Mutating a Nanobody Against a DUF5069 Domain-Containing Protein

The target, a DUF5069 domain-containing protein from Verrucomicrobiota: MTHPCSPFDALGGLIYFPRMLDKIRLKQRGELAESYLPLLGKGFDGRLCGYLGISYGEVVEKVEAGATDDEILDWTRSEGVPLNETHVLIWNGFSVKRGWDDDGTPVLDGFKKELGIEDRDDVRSFLDYIEVEEGRRP

The starting nanobody (both chains are numbered sequentially): QVQLQESGGGLVQAGGSLRLSCAASGSILEWFVMGWYRQAPGKQRELVAVIDNGDADYADSVKGRFTISRDNAKNTVYLQMDSLRPEDTAVYYCNAFPFFISSKNYWGQGTQVTVSS

Folding the sequences together gives this model.
């Protein structure tokens, strides 16, 4: 079973962006696990697209037409909201902290317990959890 | 972790309406992609609708007739079903996908919807 790339991978400095694109490409190749299919365009995909002021559906169209990551980034900069260093910092800071000392913490703690990692101090956010669940972090 | 309980099913005549509810316990629904699926006799379970952060998608067969919504304060998801057809007869299941996890989801026990001609 092939996992998408790390949510910590970055495009244009924006974390998660390569993972959103990789999921589309994995699906196009028939390599994306069925458990990911209901989440496409939802969750962090939807939040990233909303933050950037772009449509997930248009991203899918461009990826399916063969656009590279850099071409999609260029399109995002022309179609979406202006992206400066502060804008990138805000997305990255928000994303890496979801589940840490917020209303998602009880949800995260429940999943850590199910995975048997409730004592891991280095798993404080949902993105950290993804890294452990998908085997990129021991 | 999350327990889901559907209600609101029943017998209705073609052209009628029903509203299904899915009450959740245990976790905050806003961290989940919520969905409705259905399974007719002898058929595989199929997606009807999904919602996350106000963004909804529908199966082609129900577009314009069904509306998914949710009330985070009540920890509840709804499926408003209008212009019902006999083909909509199925057990309807509520589903919760944590939107940050690839391998786990949660299902309700289902509620029967029967549409008579």
């Amino acid at each position: 079973m092939t996992h998408p790339c790390s949510p910590f991978d970055a495009l244009g400095g924006l974390i998660y962006f390569p993972r959103m694109l990789d999921k589309i490409r994995l699906k196009q190749r028939g390599e994306l696990a069925e458990s990911y299919l209901p989440l496409l365009g939802k969750g962090f995909d939807g939040r990233l697209c909303g933050y950037l002021g772009i449509s997930y559906g248009e991203v899918v169209e461009k990826v399916e037409a063969g656009a590279t990551d850099d071409e999609i980034l260029d399109w995002t900069r022309s179609e979406g909201v202006p992206l400066n260093e502060t804008h990138v910092l805000i997305w990255n800071g928000f994303s890496v902290k979801r589940g840490w000392d917020d209303d998602g913490t009880p949800v995260l703690d429940g999943f850590k317990k199910e995975l048997g990692i409730e004592d891991r101090d280095d798993v404080r956010s949902f993105l950290d959890y993804i890294e452990v669940e998908e085997g990129r972090r021991p | 972790q999350v327990q889901l309980q559907e209600s609101g099913g029943g017998l209705v005549q073609a052209g009628g309406s029903l509203r299904l509810s899915c009450a959740a316990s245990g976790s905050i629904l806003e961290w989940f992609v919520m969905g409705w699926y259905r399974q007719a006799p002898g058929k595989q379970r199929e997606l009807v609708a999904v919602i996350d952060n106000g963004d909804a998608d529908y199966a082609d067969s129900v577009k314009g007739r069904f509306t998914i919504s949710r009330d985070n304060a009540k920890n509840t998801v709804y499926l408003q079903m209008d212009s019902l057809r006999p083909e909509d007869t199925a057990v309807y299941y509520c589903n919760a996908f944590p939107f940050f996890i690839s391998s786990k989801n949660y299902w309700g026990q289902g509620t029967q919807v029967t549409v008579s001609s």

Nothing was measured; all structures and effects on binding were computed.

Trial 1. With D55E+F97L+F99D+I101T engineered into the binder, the target was predicted to find it a looser partner. In CDR3, Phe99 had packed against target Gly43, Phe44 and Arg47, whereas Asp99 formed salt bridges with target Arg47 and Arg98. Thr101 kept only a hydrogen bond to target Glu133, and Glu55 lost the salt bridge to target Lys42. The new polar contacts apparently did not repay these losses.

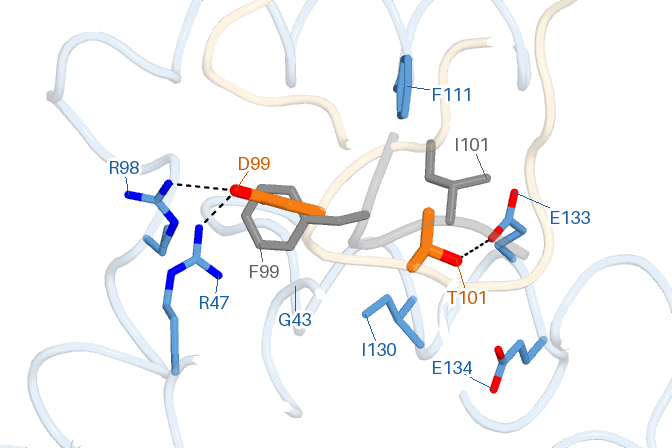
I101T and F99D near target Arg47, Arg98 and Glu133, with old side chains gray, new ones orange and target residues blue. Dashes in these pictures mark polar contacts in a single prediction; some don't hold up in repeat predictions, and the text doesn't count them.

Trial 2. Following F99P+F100Y+S103N+Y106R, predicted affinity fell sharply relative to the parent sequence, still the starting design. Pro99 only grazed the target. Tyr100 left target Val107 and Phe111 for Phe44, while Asn103 and Arg106 kept their predecessors' partners. Disturbing two neighboring aromatic residues was the likeliest cost.

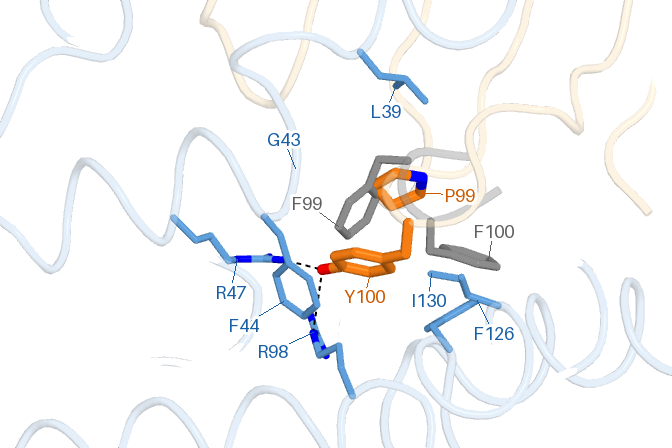
F100Y and F99P near target Phe44, Arg47 and Phe126.

Trial 3. P98T+F99W was expected to leave affinity essentially intact. Thr98 lay against target Phe111 as proline had. Trp99 preserved the packing of Phe99 and also reached target Phe94 and Arg98, although binder Phe100 lost two contacts. Position 99 seemed able to accommodate a larger aromatic ring, but the parent sequence was retained.

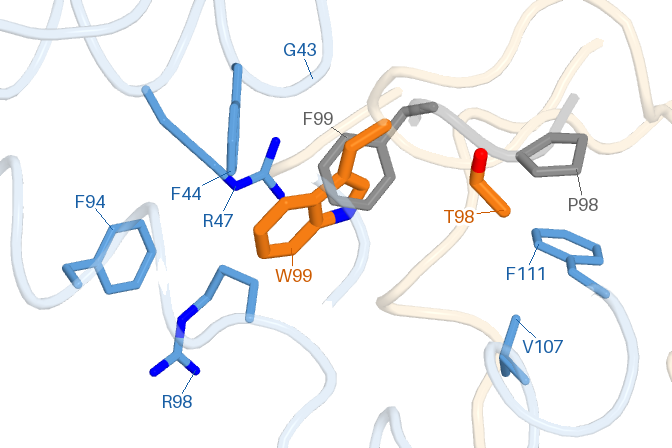
F99W and P98T near target Phe44, Phe94, Arg98 and Phe111.

Trial 4. The modeled complex suggested that A56T+S102E left binding about the same, so neither mutation was kept. Position 56 in CDR2 made no lasting contact either way. Glu102 gave up serine's hydrogen bond to target Tyr36 and gained salt bridges with target Arg19 and Lys23, a benefit perhaps offset by nearby target Glu134.

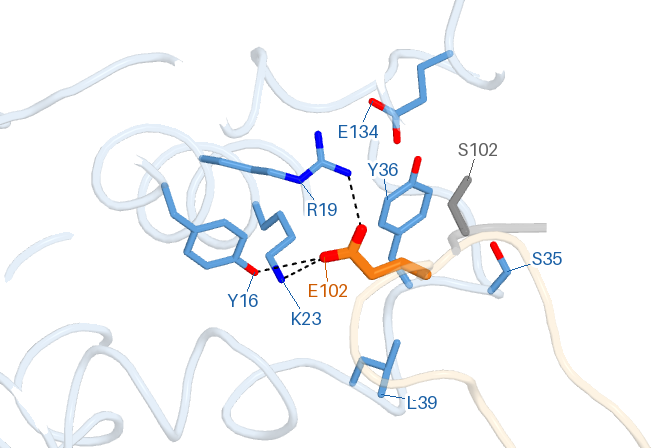
S102E near target Arg19, Lys23, Tyr36 and Glu134.

Trial 5. Carrying E30S+F32Y+S102D+N105Q, the binder was predicted to bind much like the parent sequence, which stayed in place. Ser30 in CDR1 removed a like-charge pairing with target Asp103, and Asp102 formed a salt bridge with target Arg19 while sitting near Glu134. However, Tyr32 only brushed target Val107 and Phe111, where phenylalanine had packed. Gains and losses may have canceled.

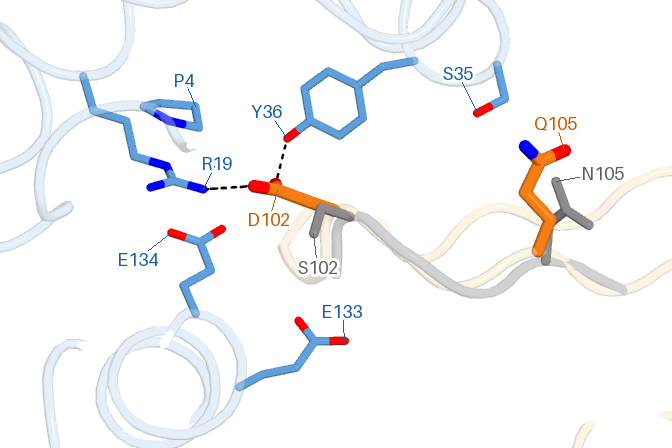
S102D and N105Q near target Arg19, Ser35, Tyr36 and Glu134.

Trial 6. Swapping in W31F+I101V gave a stronger predicted binder, which became the parent sequence. Phe31 in CDR1 kept tryptophan's contacts with target Arg98, Asp103, Gly104 and Phe126, and added Val107. Val101 still packed against target Phe111 and Tyr129, while binder Phe100 gained target Leu108 and Tyr129. Smaller hydrophobic side chains may have let the loops settle more closely, though neither mutation was tested alone.

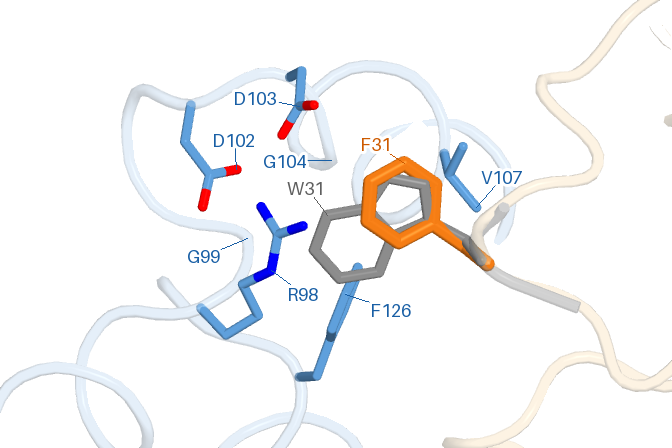
W31F near target Arg98, Asp103, Val107 and Phe126.

Trial 7. Once F99L+F100L+S103Y was introduced, the target was predicted to find the binder a much looser partner. Leu99 retained only target Gly43. Phe100 had filled a hydrophobic patch of target Val107, Leu108, Phe111, Phe126, Tyr129 and Ile130, but Leu100 reached just Phe44 and Phe126. Tyr103 stayed on target Glu133. Greasiness alone apparently could not replace the two broad rings.

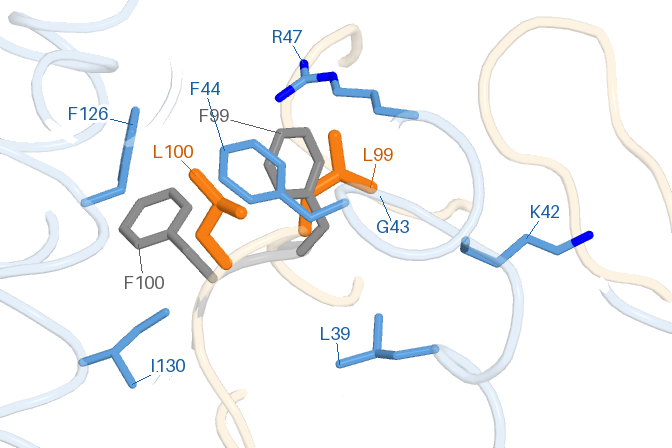
F100L and F99L near target Gly43, Phe44 and Phe126.

Trial 8. After N53Q+P98T+F99I+F100V, computed affinity decreased steeply. Ile99 kept most of the old packing and added a backbone hydrogen bond with target Phe44, but Val100 lost the target Val107, Leu108, Phe111 and Tyr129 contacts. Gln53 scarcely reached target Arg47, against which asparagine had rested. Again, shrinking the aromatic pair was a plausible cause.

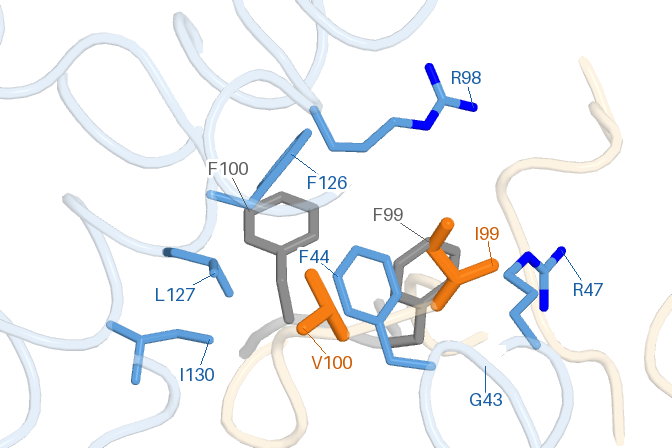
F100V and F99I near target Phe44, Arg47, Phe126 and Ile130.

Trial 9. D57S+F97I+F99L+F100N was expected to lower affinity. Asn100 abandoned the hydrophobic patch and hydrogen-bonded to the backbone of target Phe44, and Leu99 again held only target Gly43. Ser57 reduced a salt bridge with target Lys42 to a hydrogen bond. The contacts did not explain why this design suffered less than the previous two.

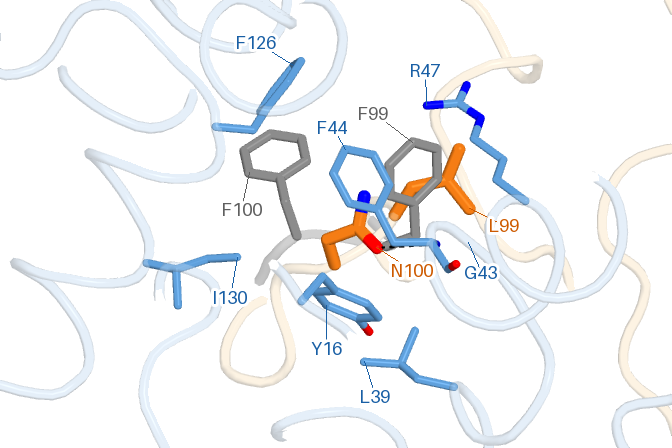
F100N and F99L near target Gly43, Phe44 and Phe126.

Trial 10. The model suggested that F100Y+S102T+S103L+K104E loosened binding. Tyr100 packed on target Phe44, Phe126 and Ile130, a narrower footprint than phenylalanine's. Leu103 could not replace serine's side-chain hydrogen bond to target Glu133. Lys104 had formed a salt bridge with target Glu114, whereas Glu104 made no steady contact, as might be expected from reversing the charge.

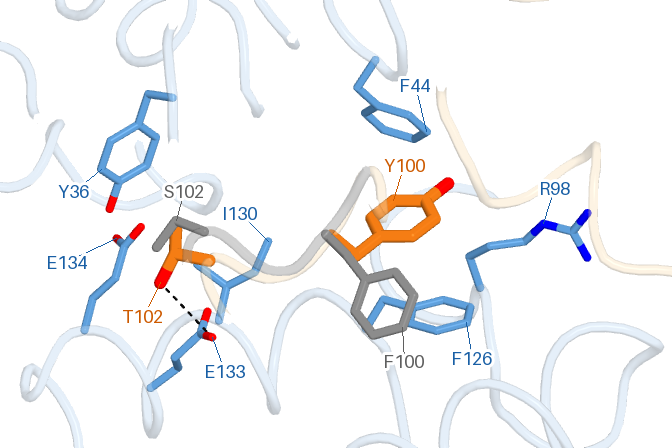
F100Y and S102T near target Tyr36, Phe44, Phe126 and Glu133.

Trial 11. With F32L+D52L+A56G+S103Y, the binder was predicted to bind far worse than the parent sequence. The model could not place it reliably, so the new contacts were unknown. Phe32 had covered target Val107 and Phe111. Asp52 in CDR2 had engaged target Lys42, the Gly43 backbone and Arg47, a polar site probably ill suited to leucine.

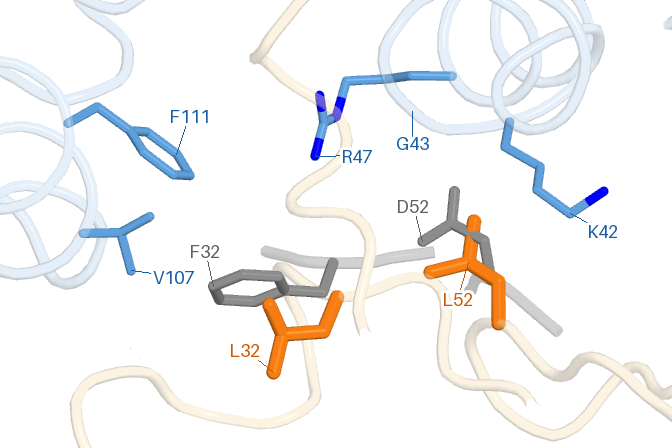
D52L and F32L with target Lys42, Arg47, Val107 and Phe111.

Trial 12. Substituting F99D+S102Y+K104Y produced a weaker predicted binder. Asp99 touched only target Gly43, without the salt bridges seen in trial 1. Tyr102 added packing on target Leu39 and Ile130, and Tyr104 exchanged the target Glu114 salt bridge for a hydrogen bond. Aromatic rings added elsewhere did not appear to compensate for the one removed at 99.

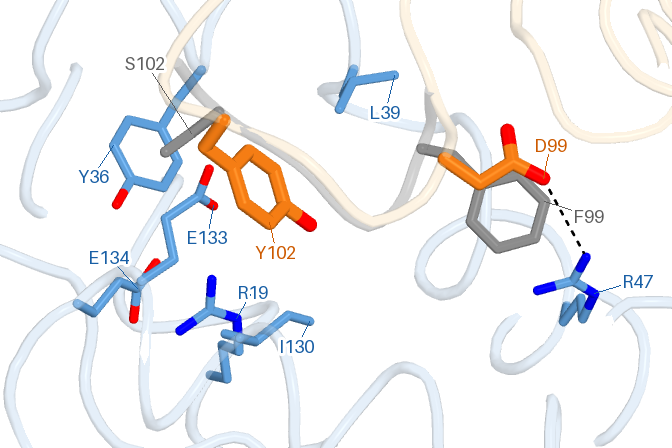
S102Y and F99D near target Tyr36, Leu39, Arg47 and Ile130.

Trial 13. With V33I+N53K+F99M+Y106S built in, the target was predicted to hold the binder far more loosely. Met99 lost target Phe44 and Phe126, and Lys53 brought a positive charge close to target Arg47. Ser106 gave up tyrosine's packing on target Phe111 and hydrogen bond to Glu114. Any of these could have outweighed the contact Ile33 gained with target Leu39.

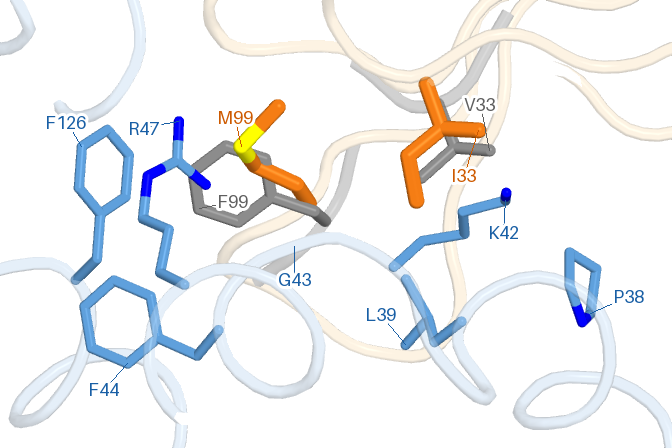
F99M and V33I near target Leu39, Lys42, Gly43 and Arg47.

Trial 14. Following S27F+D55Y+F99T+S102V, predicted affinity dropped markedly. Thr99 retained only target Gly43, and Val102 lost the hydrogen bonds to target Ser35 and Glu133. Phe27 and Tyr55 found little or nothing to pack against, so the damage probably arose in CDR3.

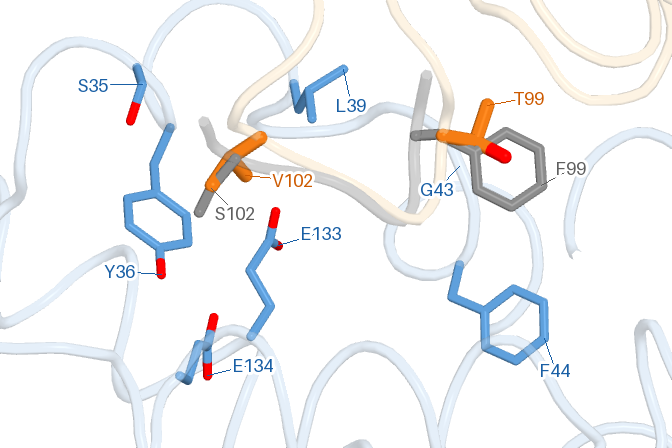
S102V and F99T near target Ser35, Tyr36, Gly43 and Glu133.

Trial 15. N53G+F100Y was expected to reduce affinity. Gly53 had no side chain to rest on target Arg47. Tyr100 packed only against target Phe44 and Phe126, and its hydroxyl found no hydrogen-bond partner. Binder Phe99 also lost target Phe44. The blame could not be divided between the two mutations.

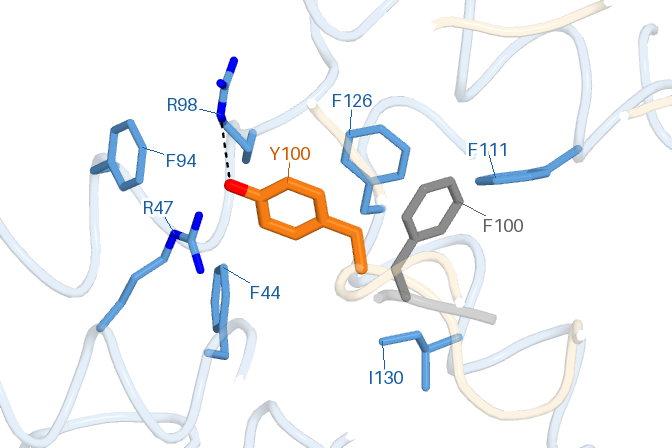
F100Y near target Phe44, Arg47, Arg98 and Phe126.

Trial 16. The modeled complex suggested that F97L+P98S+S102D tightened binding, and this design became the parent sequence. Leu97 kept target Pro38 and Leu39, and Ser98 kept target Phe111. Asp102 hydrogen-bonded to target Ser35 and packed on Tyr36, but left Glu133. Binder Phe100 shifted toward target Phe44. These contacts did not clearly explain the gain, though removing proline may have let CDR3 adjust.

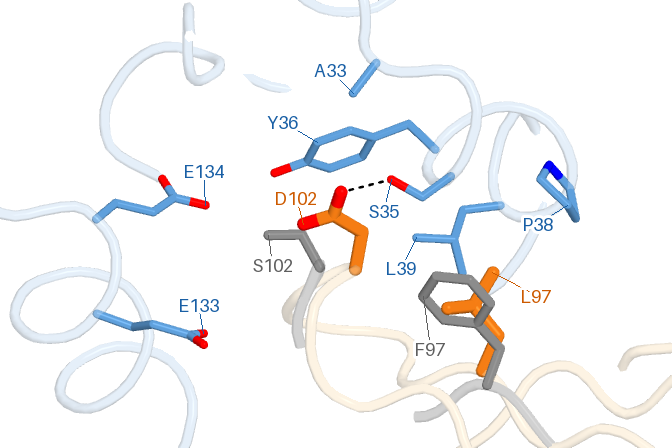
S102D and F97L near target Ser35, Tyr36, Pro38 and Leu39.

Trial 17. Carrying I28D+E30S+F100Y+N105Q, the binder was predicted to bind better than the parent sequence, and the mutations were kept. Phe100 had already been lying against target Phe44 and Phe126. Tyr100 held both and, unlike in earlier trials, hydrogen-bonded to target Arg47 and Arg98. Binder Phe99 gained a backbone hydrogen bond with target Phe44, although three CDR2 salt bridges disappeared. The other mutated residues made little or no contact, making tyrosine a plausible but unproven source of the gain.

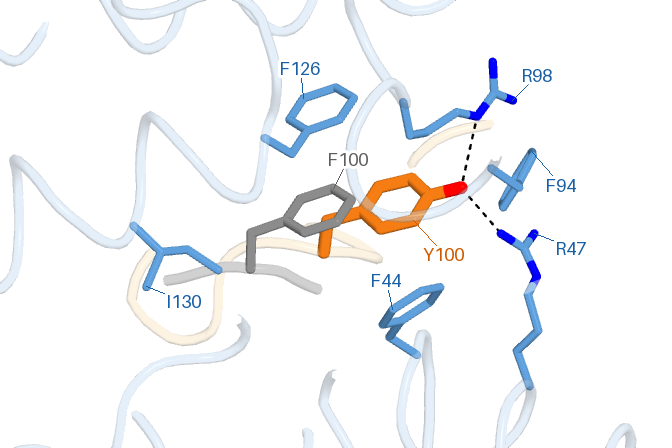
F100Y near target Phe44, Arg47, Arg98 and Phe126.

The best design combined trials 6, 16 and 17. It had a confidently modeled interface and was predicted to bind far better than the starting nanobody: QVQLQESGGGLVQAGGSLRLSCAASGSDLSFFVMGWYRQAPGKQRELVAVIDNGDADYADSVKGRFTISRDNAKNTVYLQMDSLRPEDTAVYYCNALSFYVDSKQYWGQGTQVTVSS

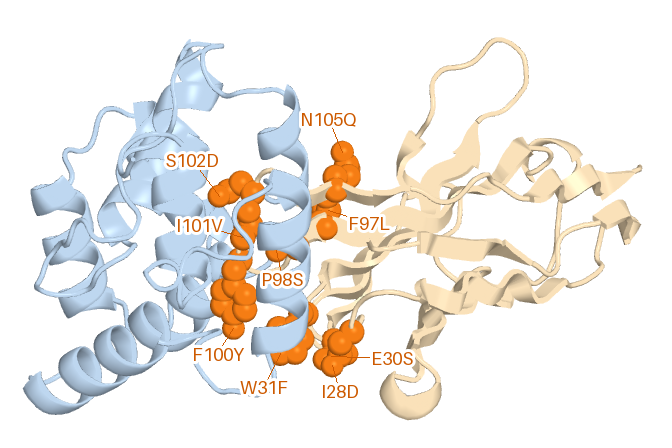
The final complex, with the target pale blue, the binder pale orange and side chains that differ from the start as orange spheres.

The predictions favored an interface centered on two aromatic residues in CDR3. Binder position 99 suited phenylalanine, or tolerated tryptophan, against target Gly43, Phe44 and Arg47. Position 100 suited phenylalanine, with tyrosine appearing in an improved design only when it bonded to the target arginines. Every design with a nonaromatic residue at either position fared worse, although each carried other mutations too.

Around this core, the predictions favored hydrophobic binder residues: Phe31 and Phe32 over target Val107, Leu97 against target Pro38 and Leu39, and Val101 against target Phe111 and Tyr129. Polar residues completed the interface. Binder Asp52 met target Lys42 and Gly43, Asp102 paired with target Arg19 and Lys23, Ser103 bonded to target Glu133, and Lys104 and Tyr106 engaged target Glu114. The changes to avoid, by the same predictions, were shrinking the aromatic pair, placing positive charge beside target Arg47, and stripping away the polar partners of target Gly43 and Glu114.